# Designing a nanobody against a HEPN domain protein

The target is a HEPN domain-containing protein from Betaproteobacteria, possibly a single domain of it.

Target sequence: MKSALDLARRYLELADRDIVAFSKMKDDPDFHATTTCFHAQQGIEKCLKAVLVLHGIAFRKTHDLDELVDLLIARQIPHPFESTTLSVMNPYAVLLRYEDIEFAGVTPAEADKIVALVRRWAGEVVK

Starting nanobody (VHH): QVQLAESGGGLVQPGGSLRLSCSASGGWDSIWIMGWYRQAPGKQRELVASIWARGSGLTNYADSVKGRFTISRDNVEKRVYLEMNNLKPEDTAVYYCNALSKLDQYWGQGTQVTVSS

A model of the two together, with the target as the first chain:
């Protein structure tokens, strides 16, 4: 029988797979920033889900980081970031499907700061 | 479901101006990025300008239109605009509104812009 903590740790393990991929890609110009930042977004998403699962909070199948942060806010779970800090990552969850979309996005270096912030928090909450 | 409707296209002389408008219905709050793309006959669709629908509204422009075109948004009216100045024959194309949302990408039907004497 799996505890909430066991499930939360599983989400962190899955987040770390994406964060490792992101870390290997972020300084390599052979990778397109969209592909690199997809892994950053996935890592962030899974960190949020890990904390939600730890607190027994249900969430929909979603890639929208704003929805996940709204659940943290509604349940008054402390977190060290504004919703708008994460919102800039949302398009990267879906951009790999749409090769022709261009926009003023974040750099891998900017994404790295967000990933580090969220991962550190999730690791402190999900011991 | 997001539905996009463009307006403002037409025939204009070189050096003239047009303003395109795109209304978004059925999901404005789910939209992350809005943009204008254009496609001339026999060419690939290309970016003209994009804008974040949320936050500070950062914009991106194709090099060929910088300084001549301005993208803007109206979050109350749920619209995006493209102000086109100093139009050139090379700007002749069908202009499409695009929205990228959390669920999907959406395209308008297109509006023709023709720059000819």
């Amino acid at each position: 029988m799996k505890s909430a903590l066991d499930l939360a740790r599983r989400y962190l393990e899955l987040a770390d797979r994406d964060i490792v991929a992101f870390s290997k890609m972020k300084d390599d110009p052979d990778f397109h920033a969209t592909t690199t930042c997809f892994h950053a977004q996935q890592g962030i998403e899974k960190c949020l889900k890990a904390v939600l699962v730890l607190h027994g909070i249900a969430f929909r199948k979603t890639h929208d980081l704003d929805e996940l942060v709204d659940l943290l806010i509604a349940r008054q779970i402390p977190h060290p970031f504004e919703s708008t800090t994460l919102s800039v990552m949302n398009p990267y969850a879906v951009l790999l499907r749409y090769e022709d979309i261009e926009f003023a996005g974040v750099t891998p270096a900017e994404a790295d700061k967000i990933v580090a912030l969220v991962r550190r928090w999730a690791g402190e909450v999900v011991k | 479901q997001v539905q996009l409707a463009e307006s403002g296209g037409g025939l204009v002389q070189p050096g003239g101006s047009l303003r395109l408008s795109c209304s978004a219905s059925g999901g404005w709050d789910s939209i992350w990025i809005m943009g204008w793309y254009r496609q001339a006959p026999g060419k690939q669709r290309e970016l003209v300008a994009s804008i974040w629908a949320r936050g500070s509204g950062l914009t991106n422009y194709a090099d060929s239109v910088k300084g001549r075109f301005t993208i803007s948004r109206d979050n109350v009216e749920k619209r995006v605009y493209l102000e086109m100045n100093n139009l050139k024959p090379e700007d002749t194309a069908v202009y499409y509104c695009n929205a990228l949302s959390k669920l999907d990408q959406y395209w308008g039907q297109g509006t023709q812009v023709t720059v000819s004497s």

The target site spans helices and loops, with nonpolar and aromatic residues (V88, P91, V94, L95, Y98, I101, F103) and polar ones (R60 to D64, D66, D100, E102). All structures and outcomes here are computed predictions, with no measurements behind them.

Each candidate mutates the reference, meaning the best design so far. Numbering is sequential, not an antibody scheme, and residues belong to the binder unless marked as the target's.

## 1. T59K/N98Y/L100M

Is the binder improved by T59K/N98Y/L100M? It appears not; predicted binding worsens sharply.

In the starting design, L100 in CDR3 rests against target P91, V94, L95 and Y98, while T59 and N98 only graze the target. The candidate has no reliable modelled placement, so contacts cannot show which mutation is responsible.

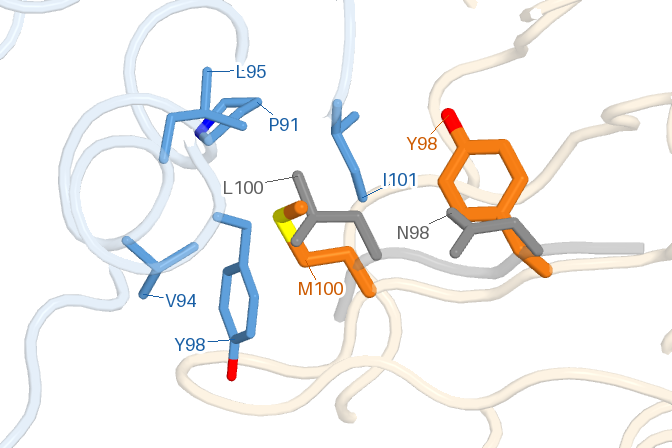
L100M and N98Y near target P91, V94, L95, Y98 and I101, with old side chains gray, new ones orange and target residues blue. The close-ups each come from a single predicted structure, whose polar contacts are dashed; a bond that most other predictions lack is treated as absent in the text.

## 2. W52I/K102E/L103D

Is W52I/K102E/L103D an improvement over the reference? Yes, a predicted improvement, and it becomes the new reference.

K102 formed a salt bridge with target D64. E102 instead pairs with target R60 and hydrogen-bonds to target T62, R97 and the H63 backbone. In CDR2, I52 keeps tryptophan's packing against target V88 and F103, while position 103 remains peripheral. The glutamate's network plausibly helps, though its effect is not isolated.

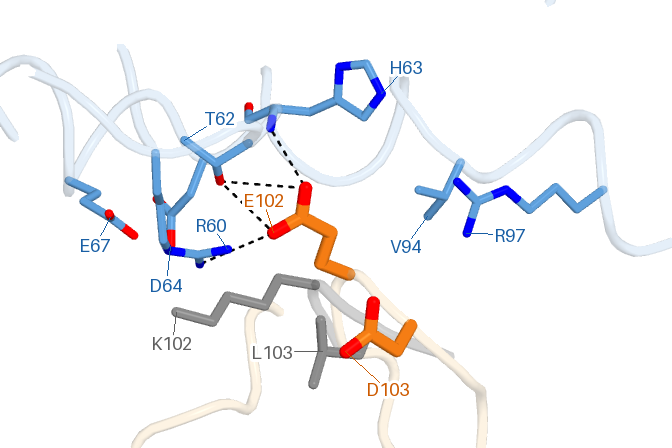
K102E and L103D near target R60, T62, H63, D64 and R97.

## 3. R54N/S56I/L100I/D103G

What should R54N/S56I/L100I/D103G do to binding strength? It is predicted to weaken it greatly.

N54 loses arginine's contact with target D66. L100 packed against target P91, V94, L95, Y98 and I101, whereas I100 only skims that patch, perhaps because isoleucine branches closer to the backbone. Positions 56 and 103 remain marginal.

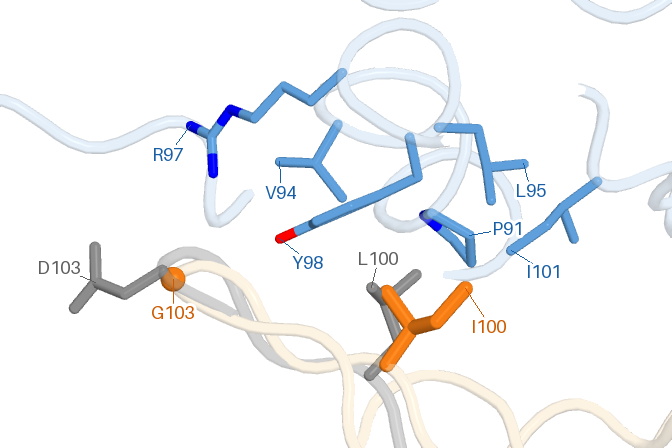
L100I and D103G near target P91, V94, L95, R97 and Y98.

## 4. I52Q/A53M/D104G/Q105N

What is the expected affinity change for I52Q/A53M/D104G/Q105N? An increase, and all four mutations carry forward.

Q52 still lies against target V88 and F103, and its amide adds a hydrogen bond to the target A104 backbone. N105 keeps contact with target Y98 and I101 but loses a bond to target D100. M53 and G104 offer little direct contact. Elsewhere, R54 gains a salt bridge with target D64 and S50 bonds to the target E102 backbone, so the benefit may be partly indirect.

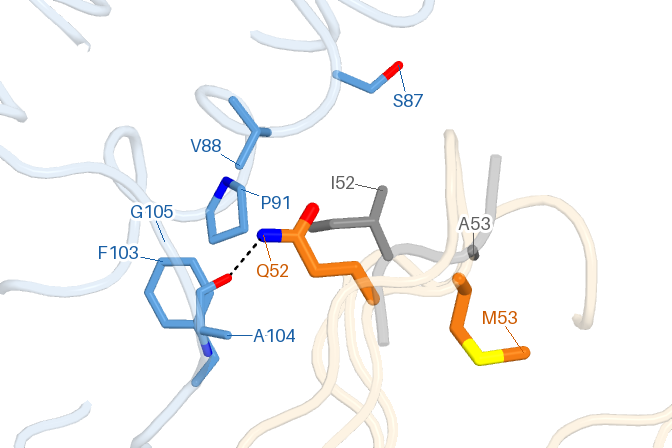
I52Q and A53M near target V88, P91, F103 and A104.

## 5. S50A/G55K/G104N/N105D

Does S50A/G55K/G104N/N105D leave binding better or worse? Worse, by prediction.

Without a hydroxyl, A50 loses the bond to the target E102 backbone and leans on target F103 instead. D105 loses contact with target I101. K55 adds a salt bridge with target D70 and the N104 backbone bonds to target Y98, but these apparently do not compensate.

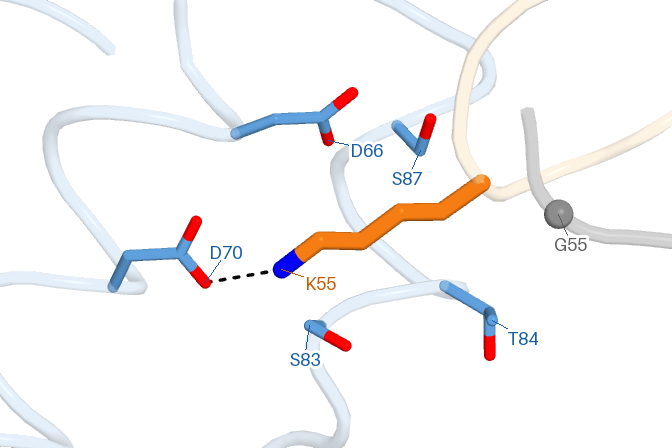
G55K near target D66, D70, S83 and T84.

## 6. Q52S/L100R

How does Q52S/L100R affect the bound state? It is predicted to destabilise it severely.

Q52 covered target V88 and F103, and L100 met target V94 and Y98. No dependable complex emerges to inspect, but shortening one side chain and placing a charge against a nonpolar patch are both plausible costs.

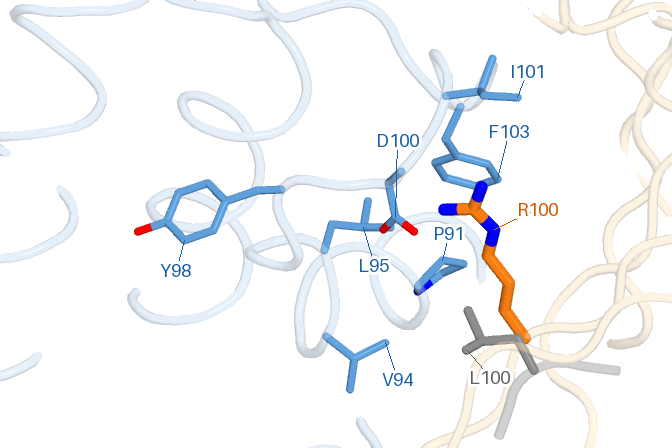
L100R near target P91, V94, L95, Y98 and I101.

## 7. G55K/G104E/N105W

Is the binder improved by G55K/G104E/N105W? It appears not; modelled binding is far worse.

K55 pairs with target D70, W105 spreads across target Y98, D100 and I101, and E104 hardly engages. In the framework, Y37 loses its packing against target I101 and R45 its salt bridge with target D100. The bulky tryptophan may displace them.

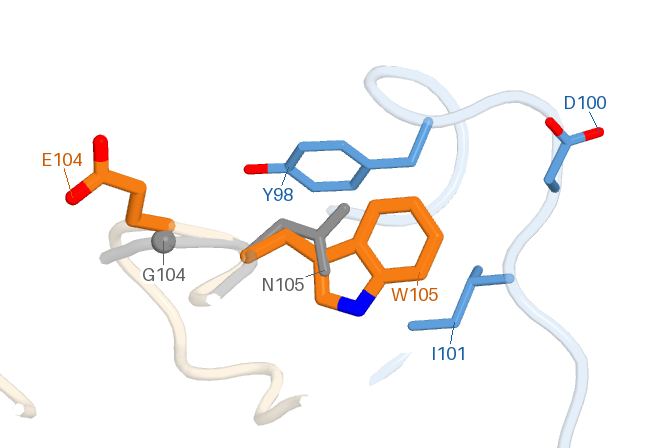
N105W and G104E near target Y98, D100 and I101.

## 8. G55R/L58W/G104K

Is G55R/L58W/G104K an improvement over the reference? No, it is a predicted step backward.

R55 forms salt bridges with target D66 and D70, W58 meets target G105, and K104 only brushes target Y98. However, I33 leaves target P91, and the links from R45 to target D100 and from S50 to target E102 disappear. New contacts seem to come at the expense of established ones.

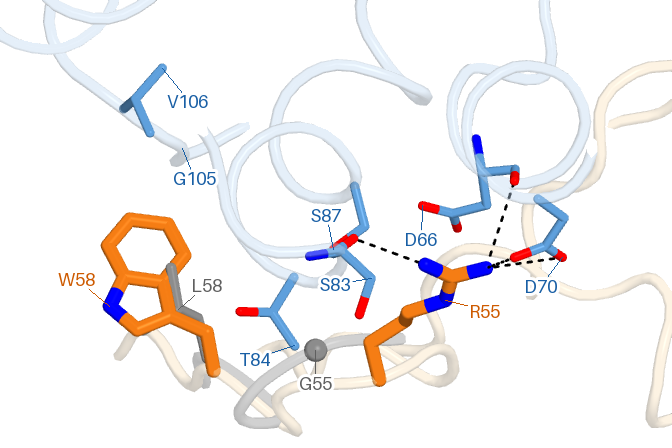
G55R and L58W near target D66, D70, S83, T84 and G105.

## 9. S101Y/G104L

What would you expect S101Y/G104L to do to binding? The prediction is a large weakening.

Neither position makes much contact before or after. Yet the binder's E102 loses its hold on target T62, and Q52 leaves target V88. Added bulk may reshape CDR3, though the mutated residues' own contacts do not explain the result.

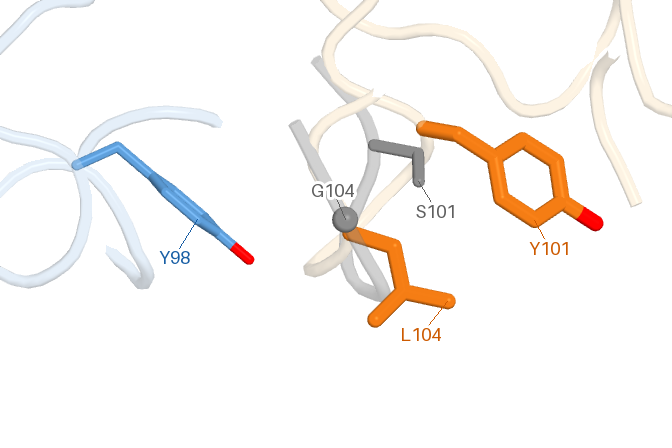
G104L and S101Y near target Y98.

## 10. S50D/E102D

What affinity change is expected for S50D/E102D? A large decrease.

D50 loses serine's bond to the target E102 backbone. D102 keeps the negative charge but loses the network with target R60, T62 and H63, and the binder shifts on the target. Aspartate, one carbon shorter than glutamate, may not reach, while an acid at 50 may sit poorly near the target's glutamate.

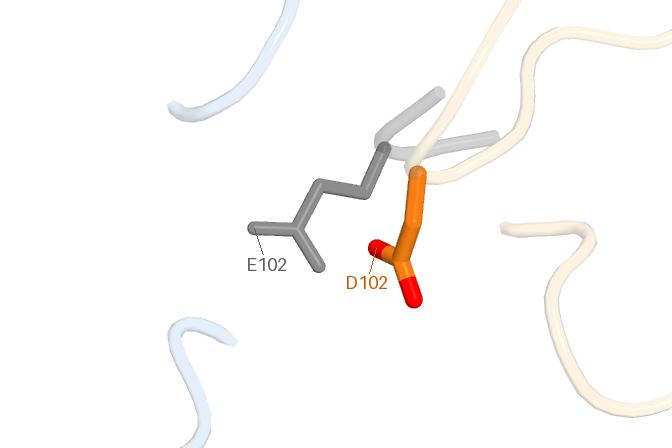
E102D, with the old binder laid onto the new pose.

## 11. I33M/G104T

Does I33M/G104T bind better or worse than the reference? It is predicted to bind worse.

I33 in CDR1 sat against target P91 and F103, whereas the more flexible M33 makes only glancing contacts. Q52 also loses target F103 and A104, and T104 stays marginal. The compact isoleucine may support this whole nonpolar cluster.

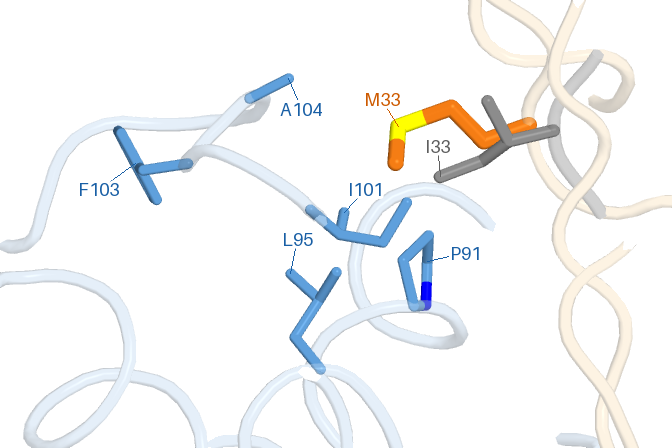
I33M near target P91, L95, I101, F103 and A104.

## 12. Q52G/N105Q

What is the impact of Q52G/N105Q on the bound state? The modelled complex is strongly destabilised.

Glycine has no side chain to cover target V88 and F103, and the bond to target A104 goes too. Q105 packs against target Y98 and I101 as N105 did, which points to position 52 as the likelier cause.

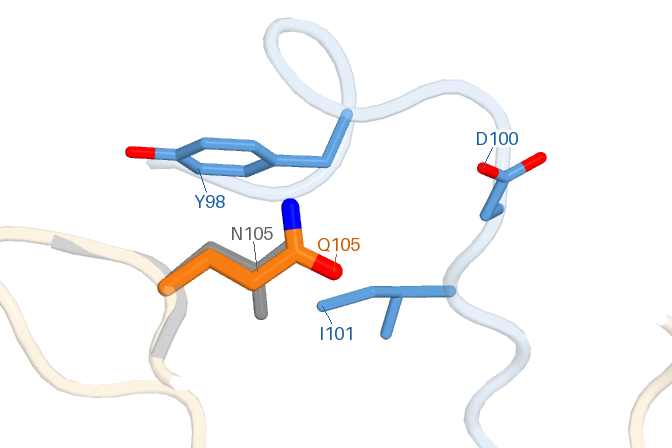
N105Q near target Y98, D100 and I101.

## 13. Q52L/N105Q

Is the binder improved by Q52L/N105Q? It appears so; predicted binding improves, and this becomes the reference.

L52 gives up the bond to target A104 but offers a nonpolar surface to target V88 and F103. Q105 keeps its packing and hydrogen-bonds to target D100. This candidate differs from the previous one only at 52, so leucine is clearly favored over glycine. The gain over the old reference could come from either mutation.

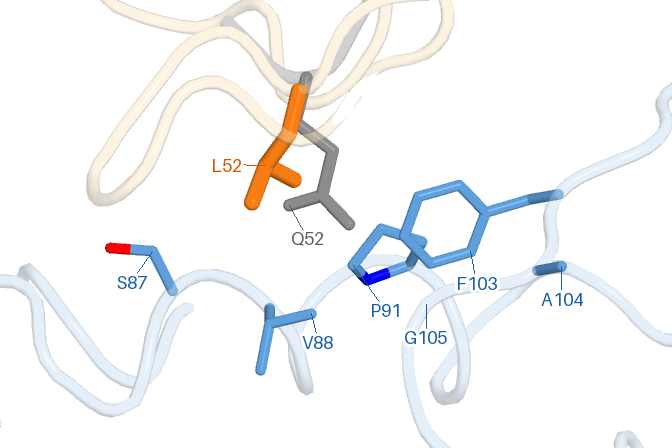
Q52L near target V88, P91, F103 and A104.

## 14. G55Y/N98Q/L100I/G104R

Is G55Y/N98Q/L100I/G104R an improvement? No, it is predicted to be a large step backward.

I100 retains target I101 but loses leucine's packing against target V94, L95 and Y98, echoing candidate 3. That loss may outweigh the new bonds from Y55 to target D66 and D70. Q98 and R104 scarcely reach the target.

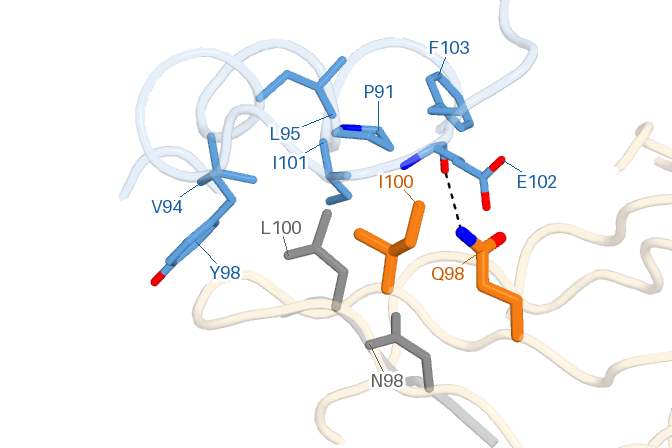
L100I and N98Q near target V94, L95, Y98, I101 and E102.

## 15. L58M/E102N

What should L58M/E102N do to binding strength? It is expected to weaken it.

Neutral N102 keeps the bond to the target H63 backbone but loses the salt bridge with target R60 and the bond to target T62. M58 keeps target G105 and adds target V88, so losing the glutamate is the likelier cost.

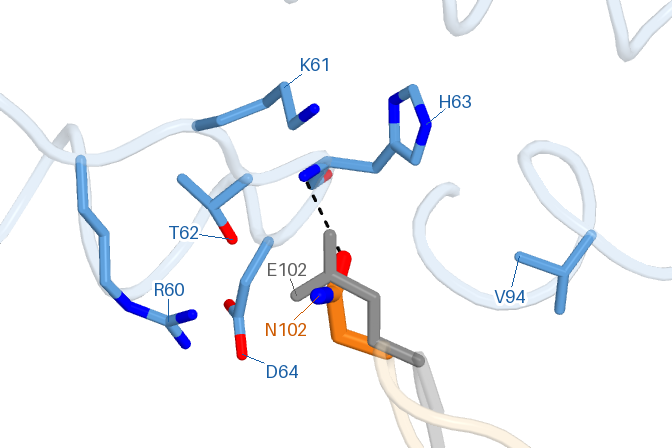
E102N near target R60, T62, H63 and D64.

## 16. L52Y/G55V

What is the expected affinity change for L52Y/G55V? A large decrease.

Y52 keeps target V88 and F103 and adds target P91, while V55 settles against target T84. These contacts do not explain the decline. Glycine may allow a CDR2 backbone shape that other residues strain.

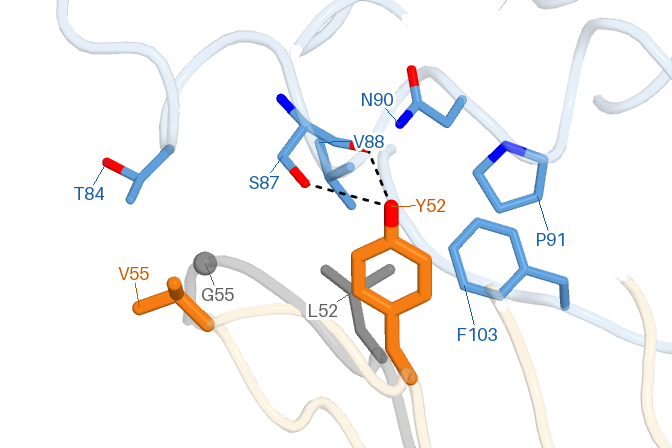
L52Y and G55V near target T84, V88, P91 and F103.

## The resulting design and its lessons

Candidate 13 is the best overall and is predicted to bind far better than the start. It carries W52L/A53M/K102E/L103D/D104G, with the original Q105 restored.

Final sequence: QVQLAESGGGLVQPGGSLRLSCSASGGWDSIWIMGWYRQAPGKQRELVASILMRGSGLTNYADSVKGRFTISRDNVEKRVYLEMNNLKPEDTAVYYCNALSEDGQYWGQGTQVTVSS

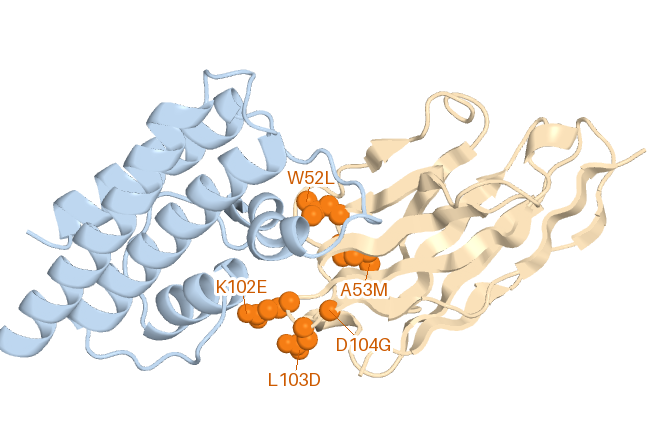
The final complex, with the target pale blue, the binder pale orange and side chains that differ from the start as orange spheres.

The predictions favor a nonpolar core: I33 against target P91 and F103, L52 against target V88 and F103, and L100 across target V94, L95, Y98 and I101. Position 52 seems to suit a medium-sized side chain, since isoleucine, glutamine and leucine all appear in improved candidates, unlike glycine, serine and tyrosine.

Around that core, they favor glutamate at 102 to reach target R60, T62 and H63, and an amide at 105 beside target Y98 and I101. W32 adds packing and a bond to target D64, R54 pairs with target D64 and D66, and Y37 bonds to the target E102 backbone.

They disfavor replacing L100, shortening the binder's E102, or filling in G55 or G104, although these mutations always come with others. Extra contacts, even salt bridges, do not by themselves signal stronger predicted binding.